# Reading the interface between a nanobody and CorA

The target is CorA, a magnesium and cobalt transport protein from Myroides marinus; the sequence used here may cover just one domain. The site spans helices and loops that offer aromatic, polar and charged side chains.

Target sequence: MAQNEKDRLYWLIEQYLSNKVDAWKFCNEFFTLYNINLDLNKLSVFELSVFDKLDDIVSRYTNVKEDLIKYPNAYYDDKTLKQIVLETKLILEKENSK

Starting binder, a 121-residue nanobody: QVQLVESGGGLVQAGGSLRLSCAASGFTGSIYPVHWYRQAPGKEREWVAAINSIRGSTHYADSVKGRFTISRDNAKNTVYLQMNSLKPEDTAVYYCNVNVFSPYTENYYYWGQGTQVTVSS

A model of the two together, with the target as the first chain:
């Protein structure tokens, strides 16, 4: 069981929401964990559905203002990322407390 | 060194189909996310489609929805753009792009050299 890798996803959410890592670093580390390192078979179906939605935002995050203006359907900004990560935390907390 | 090479472009009649490939080399793992862009002569580069993860979440510009399909072959480290029902306005050089997080605090982009698609009436 890759429990340390899974725990690191939850830890990273907390680091971002407490402003200990910025949006770029959050996305870089989340992408590496979720898409490269973590064995996704260790996640529940619920966790997969929630993290897949977050991954969609992370994968298309950019801090390049020109790209946000030119390609508004391709990329997401810092504000959208923060909103989605907060929603992800709240959804996960609600499910895990059941 | 990381390289992206597009292929599969060509001349096709309106209503026809082409499949573009974006082959990555020099990576030690799978490439994601991958975007397709296109640029017609005298126009700005336009985003076309993206595939963002190993689970295959896909997104499309409104102008190509229902006609284009992005897909991947992880074993070959290759992303495809299947283009059906082609129109003269799809004529462009098509580029694939991989956004990679760099050791510097900005996104880093790998771009291919592009492949020409020409759709005749």
């Amino acid at each position: 069981m890759a429990q340390n890798e899974k725990d690191r996803l939850y830890w990273l959410i907390e680091q971002y929401l407490s402003n200990k890592v910025d949006a770029w670093k959050f996305c870089n580390e989340f992408f590496t964990l979720y898409n490269i390192n973590l064995d996704l078979n260790k996640l529940s179906v619920f966790e997969l559905s929630v993290f897949d939605k977050l991954d969609d935002i992370v994968s298309r995050y950019t801090n390049v203002k020109e790209d946000l203006i030119k390609y508004p359907n391709a990329y997401y900004d810092d504000k959208t990322l923060k909103q989605i990560v907060l929603e992800t935390k709240l959804i996960l907390e609600k499910e895990n407390s059941k | 060194q990381v390289q992206l090479v597009e292929s599969g472009g060509g001349l096709v009649q309106a209503g026809g189909s082409l499949r573009l490939s974006c082959a990555a080399s020099g990576f030690t793992g799978s490439i994601y996310p991958v975007h397709w862009y296109r640029q017609a002569p005298g126009k700005e580069r336009e985003w076309v489609a993206a595939i963002n993860s190993i689970r295959g979440s896909t997104h499309y510009a409104d102008s190509v929805k229902g006609r284009f399909t992005i897909s991947r072959d992880n074993a070959k480290n290759t992303v495809y753009l299947q283009m059906n029902s082609l129109k003269p306005e799809d004529t462009a050089v098509y580029y694939c792009n991989v956004n990679v997080f760099s050791p510097y605090t900005e996104n880093y982009y790998y771009w291919g050299q592009g492949t020409q698609v020409t759709v005749s009436s």

Numbering runs sequentially along each chain, not by an antibody scheme, and CDR1, CDR2 and CDR3 are the nanobody's binding loops. All structures and binding outcomes here come from computation, and none has been measured. Each design is made from the current lead, the best so far, and compared with it. Replacements are always in the binder.

## Ile54→Leu

Ile54→Leu in CDR2 leaves predicted affinity about the same. Both isomers only graze target Asn35, so their difference in branching probably has little to act on. The starting design remains the lead.

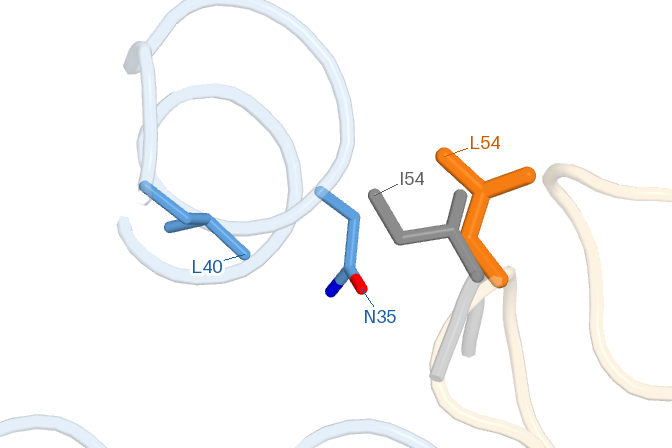
Ile54→Leu near target Asn35 and Leu40, with the old side chain gray, the new one orange and target residues blue. Only one of the repeated predictions is pictured each time, with dashes for its possible hydrogen bonds; the discussion ignores those that don't recur across predictions.

## His35→Lys

His35→Lys in CDR1 is predicted to destabilize the complex and is dropped. The histidine rests against target Arg60, whereas the variant cannot be placed reliably. A positive charge beside that arginine may be unwelcome.

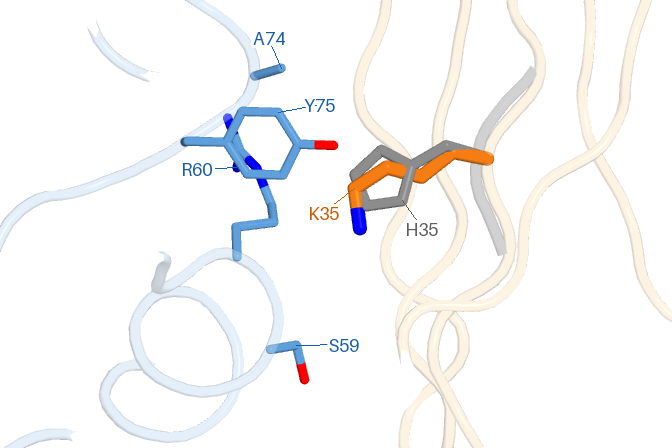
His35→Lys, overlaid on the earlier pose, near target Ser59, Arg60 and Tyr75.

## Asn52→Ile, Ser53→Phe, Phe101→Met and Glu106→Asp

Combining Asn52→Ile and Ser53→Phe in CDR2 with Phe101→Met and Glu106→Asp in CDR3 underperforms in silico. In the lead, Asn52 hydrogen-bonds to target Asp56, and Phe101 lies against target Trp24, Cys27, Asn28 and Phe31; the other two positions make only glancing contact. The variant's placement is uncertain. Losing the amide or the ring could be responsible, but the effects cannot be separated.

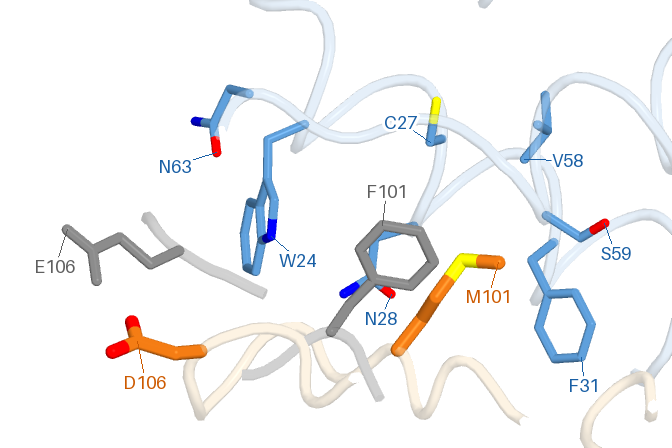
Phe101→Met and Glu106→Asp near target Trp24, Phe31 and Asn63.

## Arg55→Asn

With Arg55→Asn in CDR2, predicted affinity falls sharply. The arginine forms a salt bridge with target Asp52 and leans on target Leu40. Short, neutral asparagine likely does neither job, and no dependable binding mode emerges. Arginine stays.

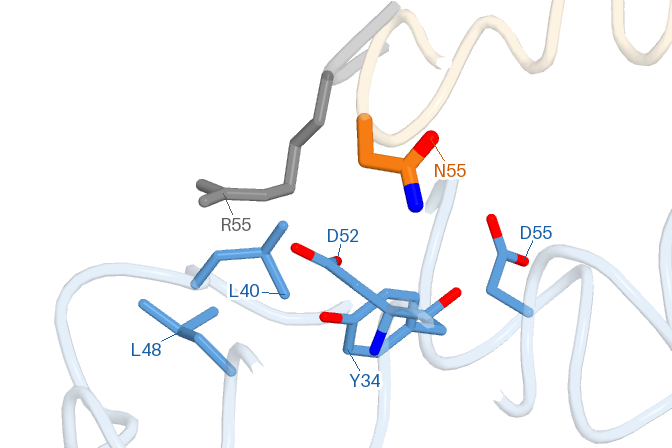
Arg55→Asn, overlaid on the earlier pose, near target Leu40 and Asp52.

## Tyr32→Val

Tyr32→Val in CDR1 performs on a par with the lead in silico. Valine sits against target Phe31 as tyrosine does, suggesting that this contact needs nonpolar surface but not necessarily a ring. Tyrosine is retained.

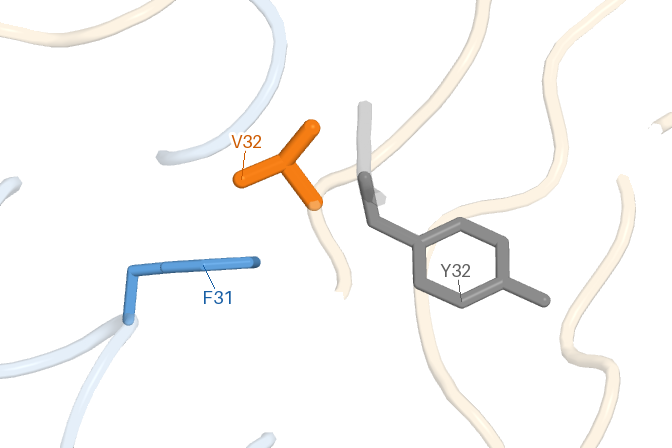
Tyr32→Val beside target Phe31.

## His35→Gly, Asn99→Asp, Phe101→Asn and Ser102→Leu

His35→Gly, together with Asn99→Asp, Phe101→Asn and Ser102→Leu in CDR3, is predicted to destabilize the complex severely, and the set is discarded. The model finds no convincing arrangement. Asn99 and Ser102 only skim the target in the lead, but the design also removes the rings that meet target Arg60 and the patch around target Phe31, a plausible shared cause.

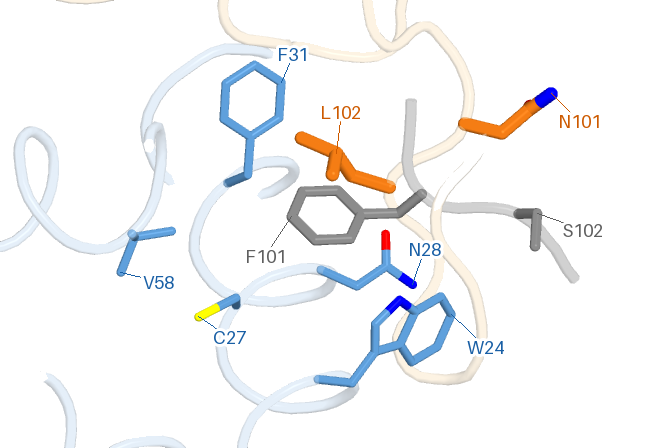
Phe101→Asn and Ser102→Leu, overlaid on the earlier pose, near target Trp24, Asn28 and Phe31.

## Asn99→Lys

Asn99→Lys outperforms the starting design in silico and becomes the current lead. Asparagine hardly reaches target Tyr61, while lysine hydrogen-bonds to its backbone. The longer side chain probably helps by delivering a charged donor to a carbonyl oxygen. Elsewhere, binder Ser57 gains a hydrogen bond to target Asp56, and binder Arg55 slips off target Leu40.

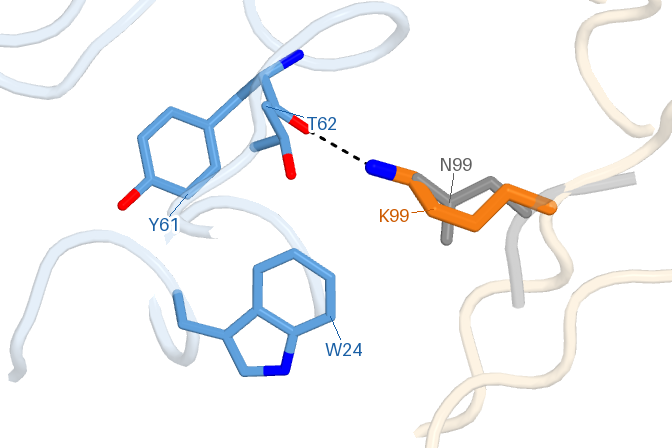
Asn99→Lys near target Tyr61 and Thr62.

## Tyr32→Gly

Predicted affinity falls with Tyr32→Gly, so the lead stands. Glycine has no side chain to lay against target Phe31, and the binder's position becomes uncertain. Since valine is tolerated here, some nonpolar bulk seems to matter, though glycine may also loosen the loop.

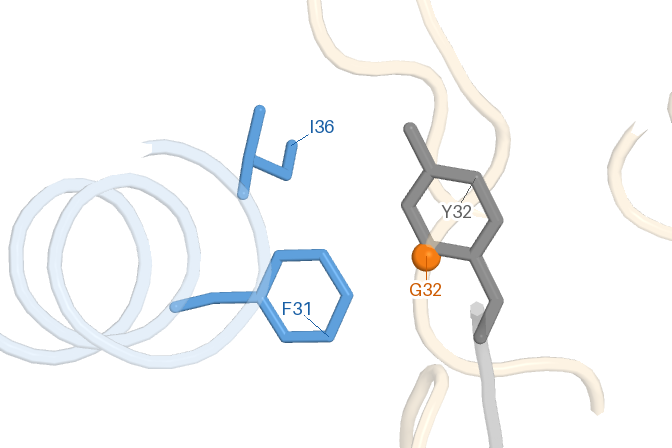
Tyr32→Gly near target Phe31 and Ile36.

## Arg55→His, Ser57→Lys, Phe101→Gln and Asn107→Met

The design carrying Arg55→His, Ser57→Lys, Phe101→Gln and Asn107→Met underperforms by a wide margin in silico. It alters the salt bridge to target Asp52, the hydrogen bond to target Asp56, the ring against target Phe31 and a contact with target Trp24, and yields no trustworthy pose. The result fits the earlier cost of losing Arg55, but any of the four may contribute.

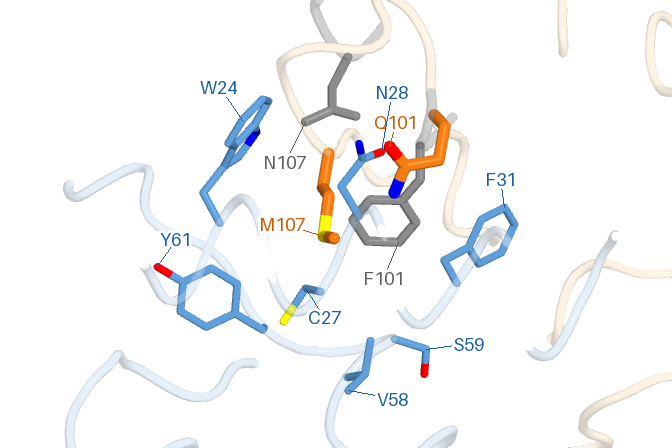
Phe101→Gln and Asn107→Met near target Trp24, Asn28 and Phe31.

## His35→Gln, Ser57→Thr, Thr105→Ser and Asn107→Asp

Together, His35→Gln, Ser57→Thr, Thr105→Ser and Asn107→Asp are predicted to stabilize the complex, and all four enter the lead. The binder shifts on the site. Position 35 exchanges contact with target Tyr75 for contact with target Arg60 and a hydrogen bond to the backbone of target Ser59. Position 105, previously unengaged, bonds through its backbone to target Asn63. Asp107 hydrogen-bonds to target Trp24, whose indole NH suits a carboxylate, where asparagine merely rested against it. Thr57, however, loses the bond to target Asp56.

The framework moves too: binder Tyr37 leaves target Tyr71 and Tyr75 for Ala74, and binder Glu44 meets target Pro72. No single replacement can take the credit.

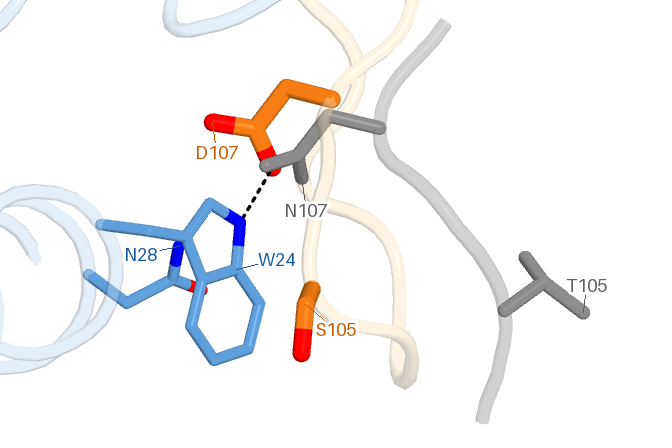
Asn107→Asp and Thr105→Ser near target Trp24 and Asn28, with the old binder overlaid on the new pose.

## Lys99→Ala

Lys99→Ala sends predicted affinity steeply down and is rejected. In the current lead, lysine donates hydrogen bonds to the backbones of target Val58 and Tyr61. Alanine's methyl group can make neither, and the model no longer settles on a pose. This supports the idea that a long donor anchors CDR3 here.

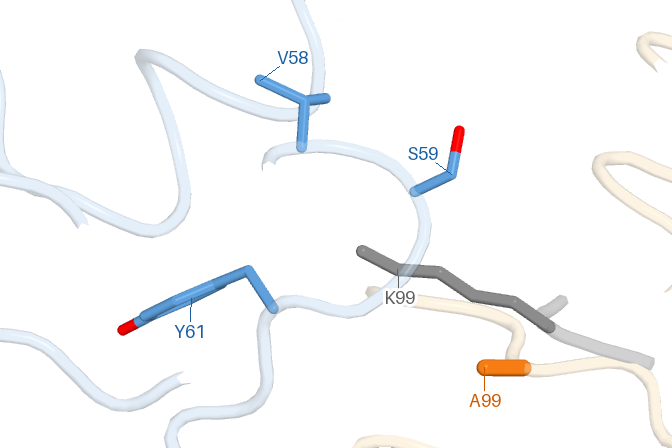
Lys99→Ala, overlaid on the earlier pose, near target Val58 and Tyr61.

## Ser105→Trp

Ser105→Trp in CDR3 underperforms badly in silico, so serine stays. Tryptophan lies against target Trp24 and Lys25, but the backbone bond to target Asn63 disappears. Binder Glu106 also leaves target Val64, and binder Tyr109 loses its bond to the backbone of target Ser59. The large ring seems to pull the loop out of place, costing more than its new contacts return.

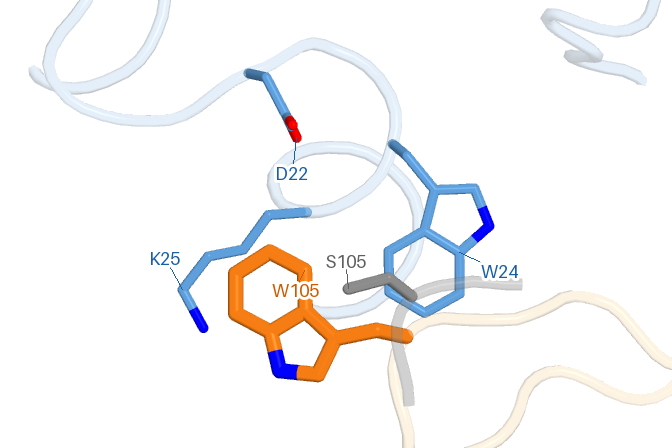
Ser105→Trp near target Trp24 and Lys25, with the old binder overlaid on the new pose.

## Ser53→Tyr, Ser105→Leu, Glu106→Gln and Tyr109→Asp

A large predicted destabilization follows Ser53→Tyr, Ser105→Leu, Glu106→Gln and Tyr109→Asp, and none is kept. In the lead, the first three positions meet target Asn35, Asn63 and Val64, respectively, while Tyr109 rests on target Tyr75 and bonds to the backbones of target Ser59 and Tyr61. The variant has no reliable placement. Added bulk or a carboxylate facing backbone carbonyls might be responsible.

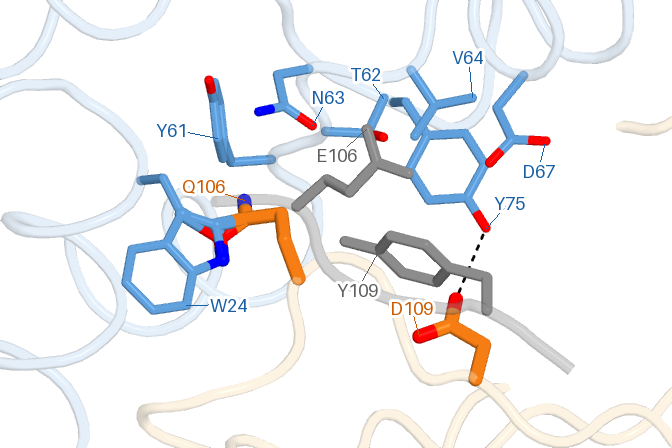
Tyr109→Asp and Glu106→Gln near target Tyr61, Val64 and Tyr75.

## Tyr109→Ile

Predicted affinity rises with Tyr109→Ile in CDR3, making this the current lead. Isoleucine gives up both of tyrosine's hydrogen bonds and nestles against target Thr62, Asp67 and Tyr75. A compact nonpolar group may simply fit better. CDR2 also adjusts, with binder Asn52 bonding to target Asn35 and binder Ile54 contacting target Phe31 and Asn35, while binder Gln35 loses its bond to the backbone of target Ser59.

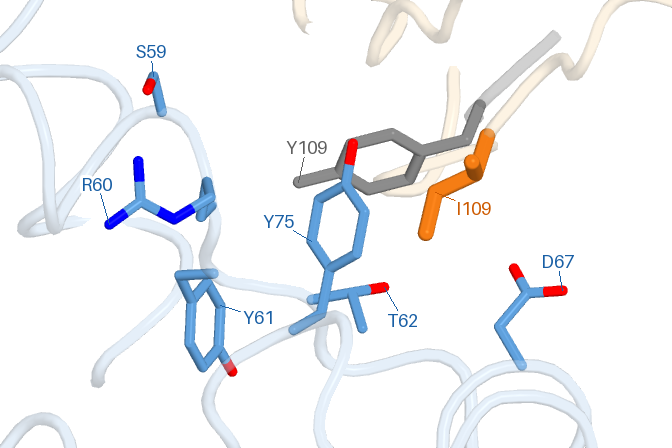
Tyr109→Ile near target Thr62, Asp67 and Tyr75.

## Gln35→Glu

Gln35→Glu is predicted to destabilize the complex strongly and is set aside. Glutamine hydrogen-bonds to target Ser59 and lies against target Arg60; with glutamate, the pose is unresolved. Although a salt bridge might seem available, glutamate loses the amide's donor and is costly to bury. Lysine also fares poorly here, suggesting a preference for neutral polar groups.

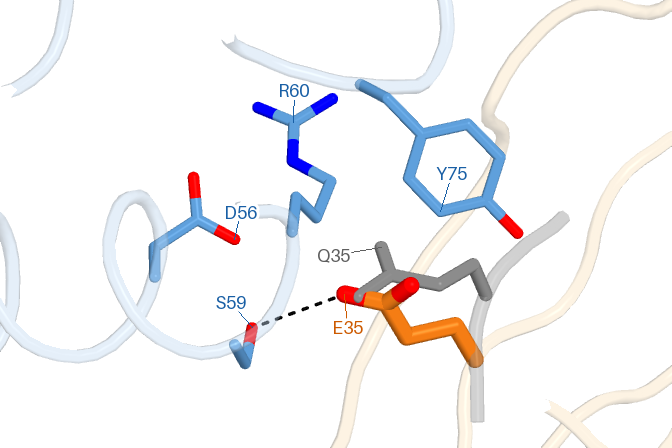
Gln35→Glu near target Asp56, Ser59 and Arg60.

## Pro33→Ser

Pro33→Ser in CDR1 makes little difference to predicted affinity, and the lead keeps proline. Serine only brushes target Ser59, which proline presses against. New contacts, binder Tyr32 with target Val58 and binder Trp111 with target Tyr75, may offset that loss.

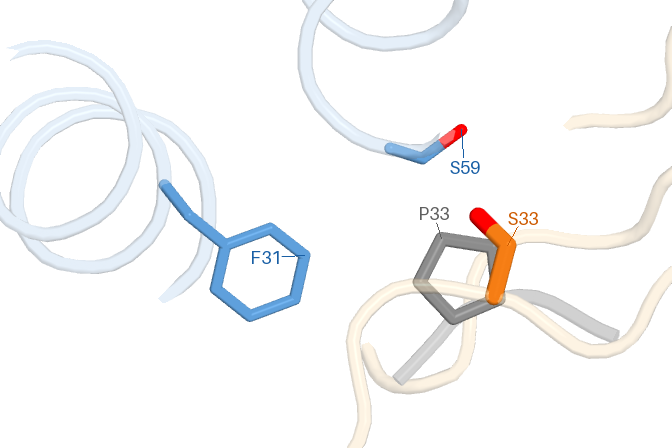
Pro33→Ser near target Phe31 and Ser59.

## Glu106→Asp

On its own, Glu106→Asp underperforms in silico and is not adopted. Glutamate lightly touches target Trp24, Asn63 and Val64, and the shorter aspartate grazes only the first two. So small a contact change does not explain the result.

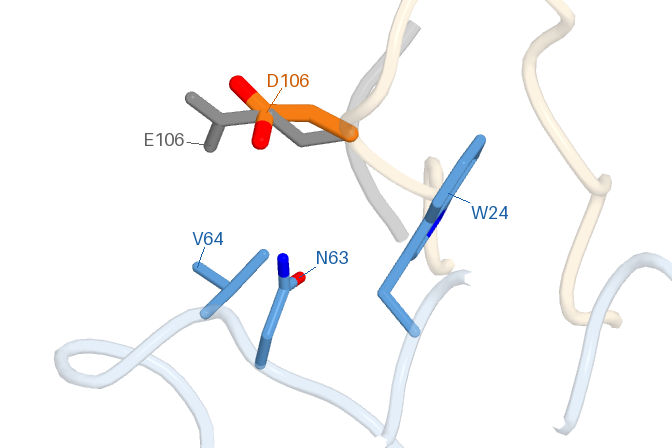
Glu106→Asp near target Trp24, Asn63 and Val64.

## Gly29→Phe, Pro33→Ser, Ser53→Gly and Glu106→Asp

Gly29→Phe, Pro33→Ser, Ser53→Gly and Glu106→Asp jointly outperform the lead in silico and are carried forward. Ser33 now hydrogen-bonds to target Ser59. Phe29 makes no lasting contact, Gly53 comes just within reach of target Asn35 and Asp55, and Asp106 stays peripheral. Binder Ile31 gains contact with target Phe31 and Ile36, while binder Asn52 trades bonds to target Asn35 and Asp55 for one to the backbone of target Asp52.

Neither Ser33 nor Asp106 helps alone, so the gain may come from the other two reshaping their loops, or from the combination.

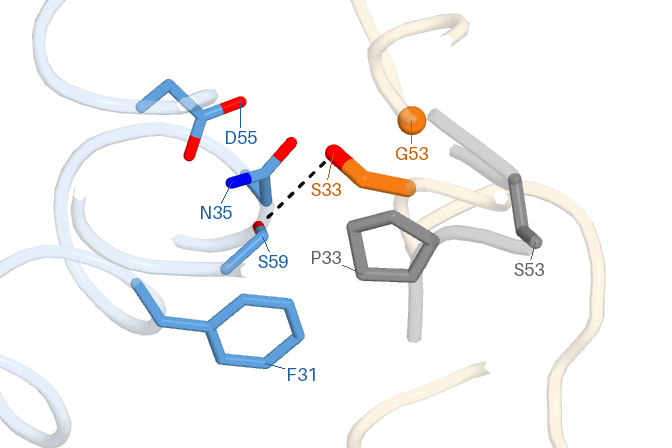
Pro33→Ser and Ser53→Gly near target Asn35, Asp55 and Ser59.

## Tyr32→Glu, Asn52→Asp, Asp106→Ser and Asp107→Asn

With Tyr32→Glu, Asn52→Asp, Asp106→Ser and Asp107→Asn, predicted affinity drops far below the lead's, and no credible pose remains. The design puts charge where tyrosine meets target Phe31, removes the donor bonding to the backbone of target Asp52, and changes the partner of target Trp24. Position 106 has little contact to lose. Repulsion from the target's nearby aspartates is possible, but no cause is isolated.

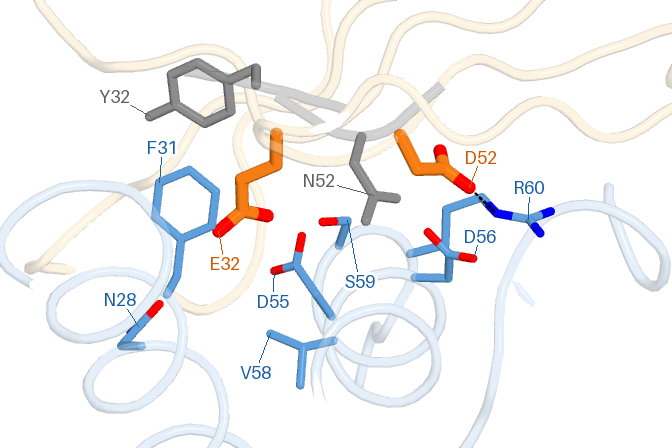
Asn52→Asp and Tyr32→Glu near target Phe31, Asp55 and Asp56.

## The resulting design

The best design overall carries Gly29→Phe, Pro33→Ser, His35→Gln, Ser53→Gly, Ser57→Thr, Asn99→Lys, Thr105→Ser, Glu106→Asp, Asn107→Asp and Tyr109→Ile. It far outperforms the start in silico, and its interface is modelled with confidence.

Final sequence: QVQLVESGGGLVQAGGSLRLSCAASGFTFSIYSVQWYRQAPGKEREWVAAINGIRGTTHYADSVKGRFTISRDNAKNTVYLQMNSLKPEDTAVYYCNVKVFSPYSDDYIYWGQGTQVTVSS

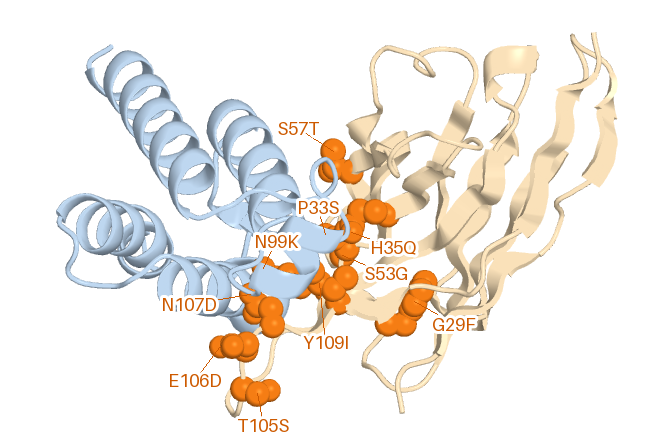
The whole final complex, with the target pale blue, the binder pale orange and side chains that differ from the start as orange spheres.

## What this target wants from a binder

The predictions most clearly favor two long, positive binder side chains: Arg55, pairing with target Asp52 beside Tyr34, Leu40 and Leu48, and Lys99, bonding to the backbones of target Val58 and Tyr61.

They also favor nonpolar cover. Binder Ile31, Tyr32 and Phe101 gather around target Phe31, though Phe101 is never tested alone. Binder Ile109 fits against target Thr62 and Tyr75, while framework Tyr37, Arg45 and Trp111 meet the target loop from Tyr71 to Tyr75. Among polar groups, the predictions favor a neutral one at binder position 35, beside target Arg60. Binder Ser33, Thr57 and Asp107 hydrogen-bond to target Ser59, Asp52 and Trp24, respectively, but prove favorable only in combinations.

In the binder, the models argue against shortening Arg55 or Lys99, placing either charge at position 35, stripping the side chain from position 32, or putting a bulky ring at position 105.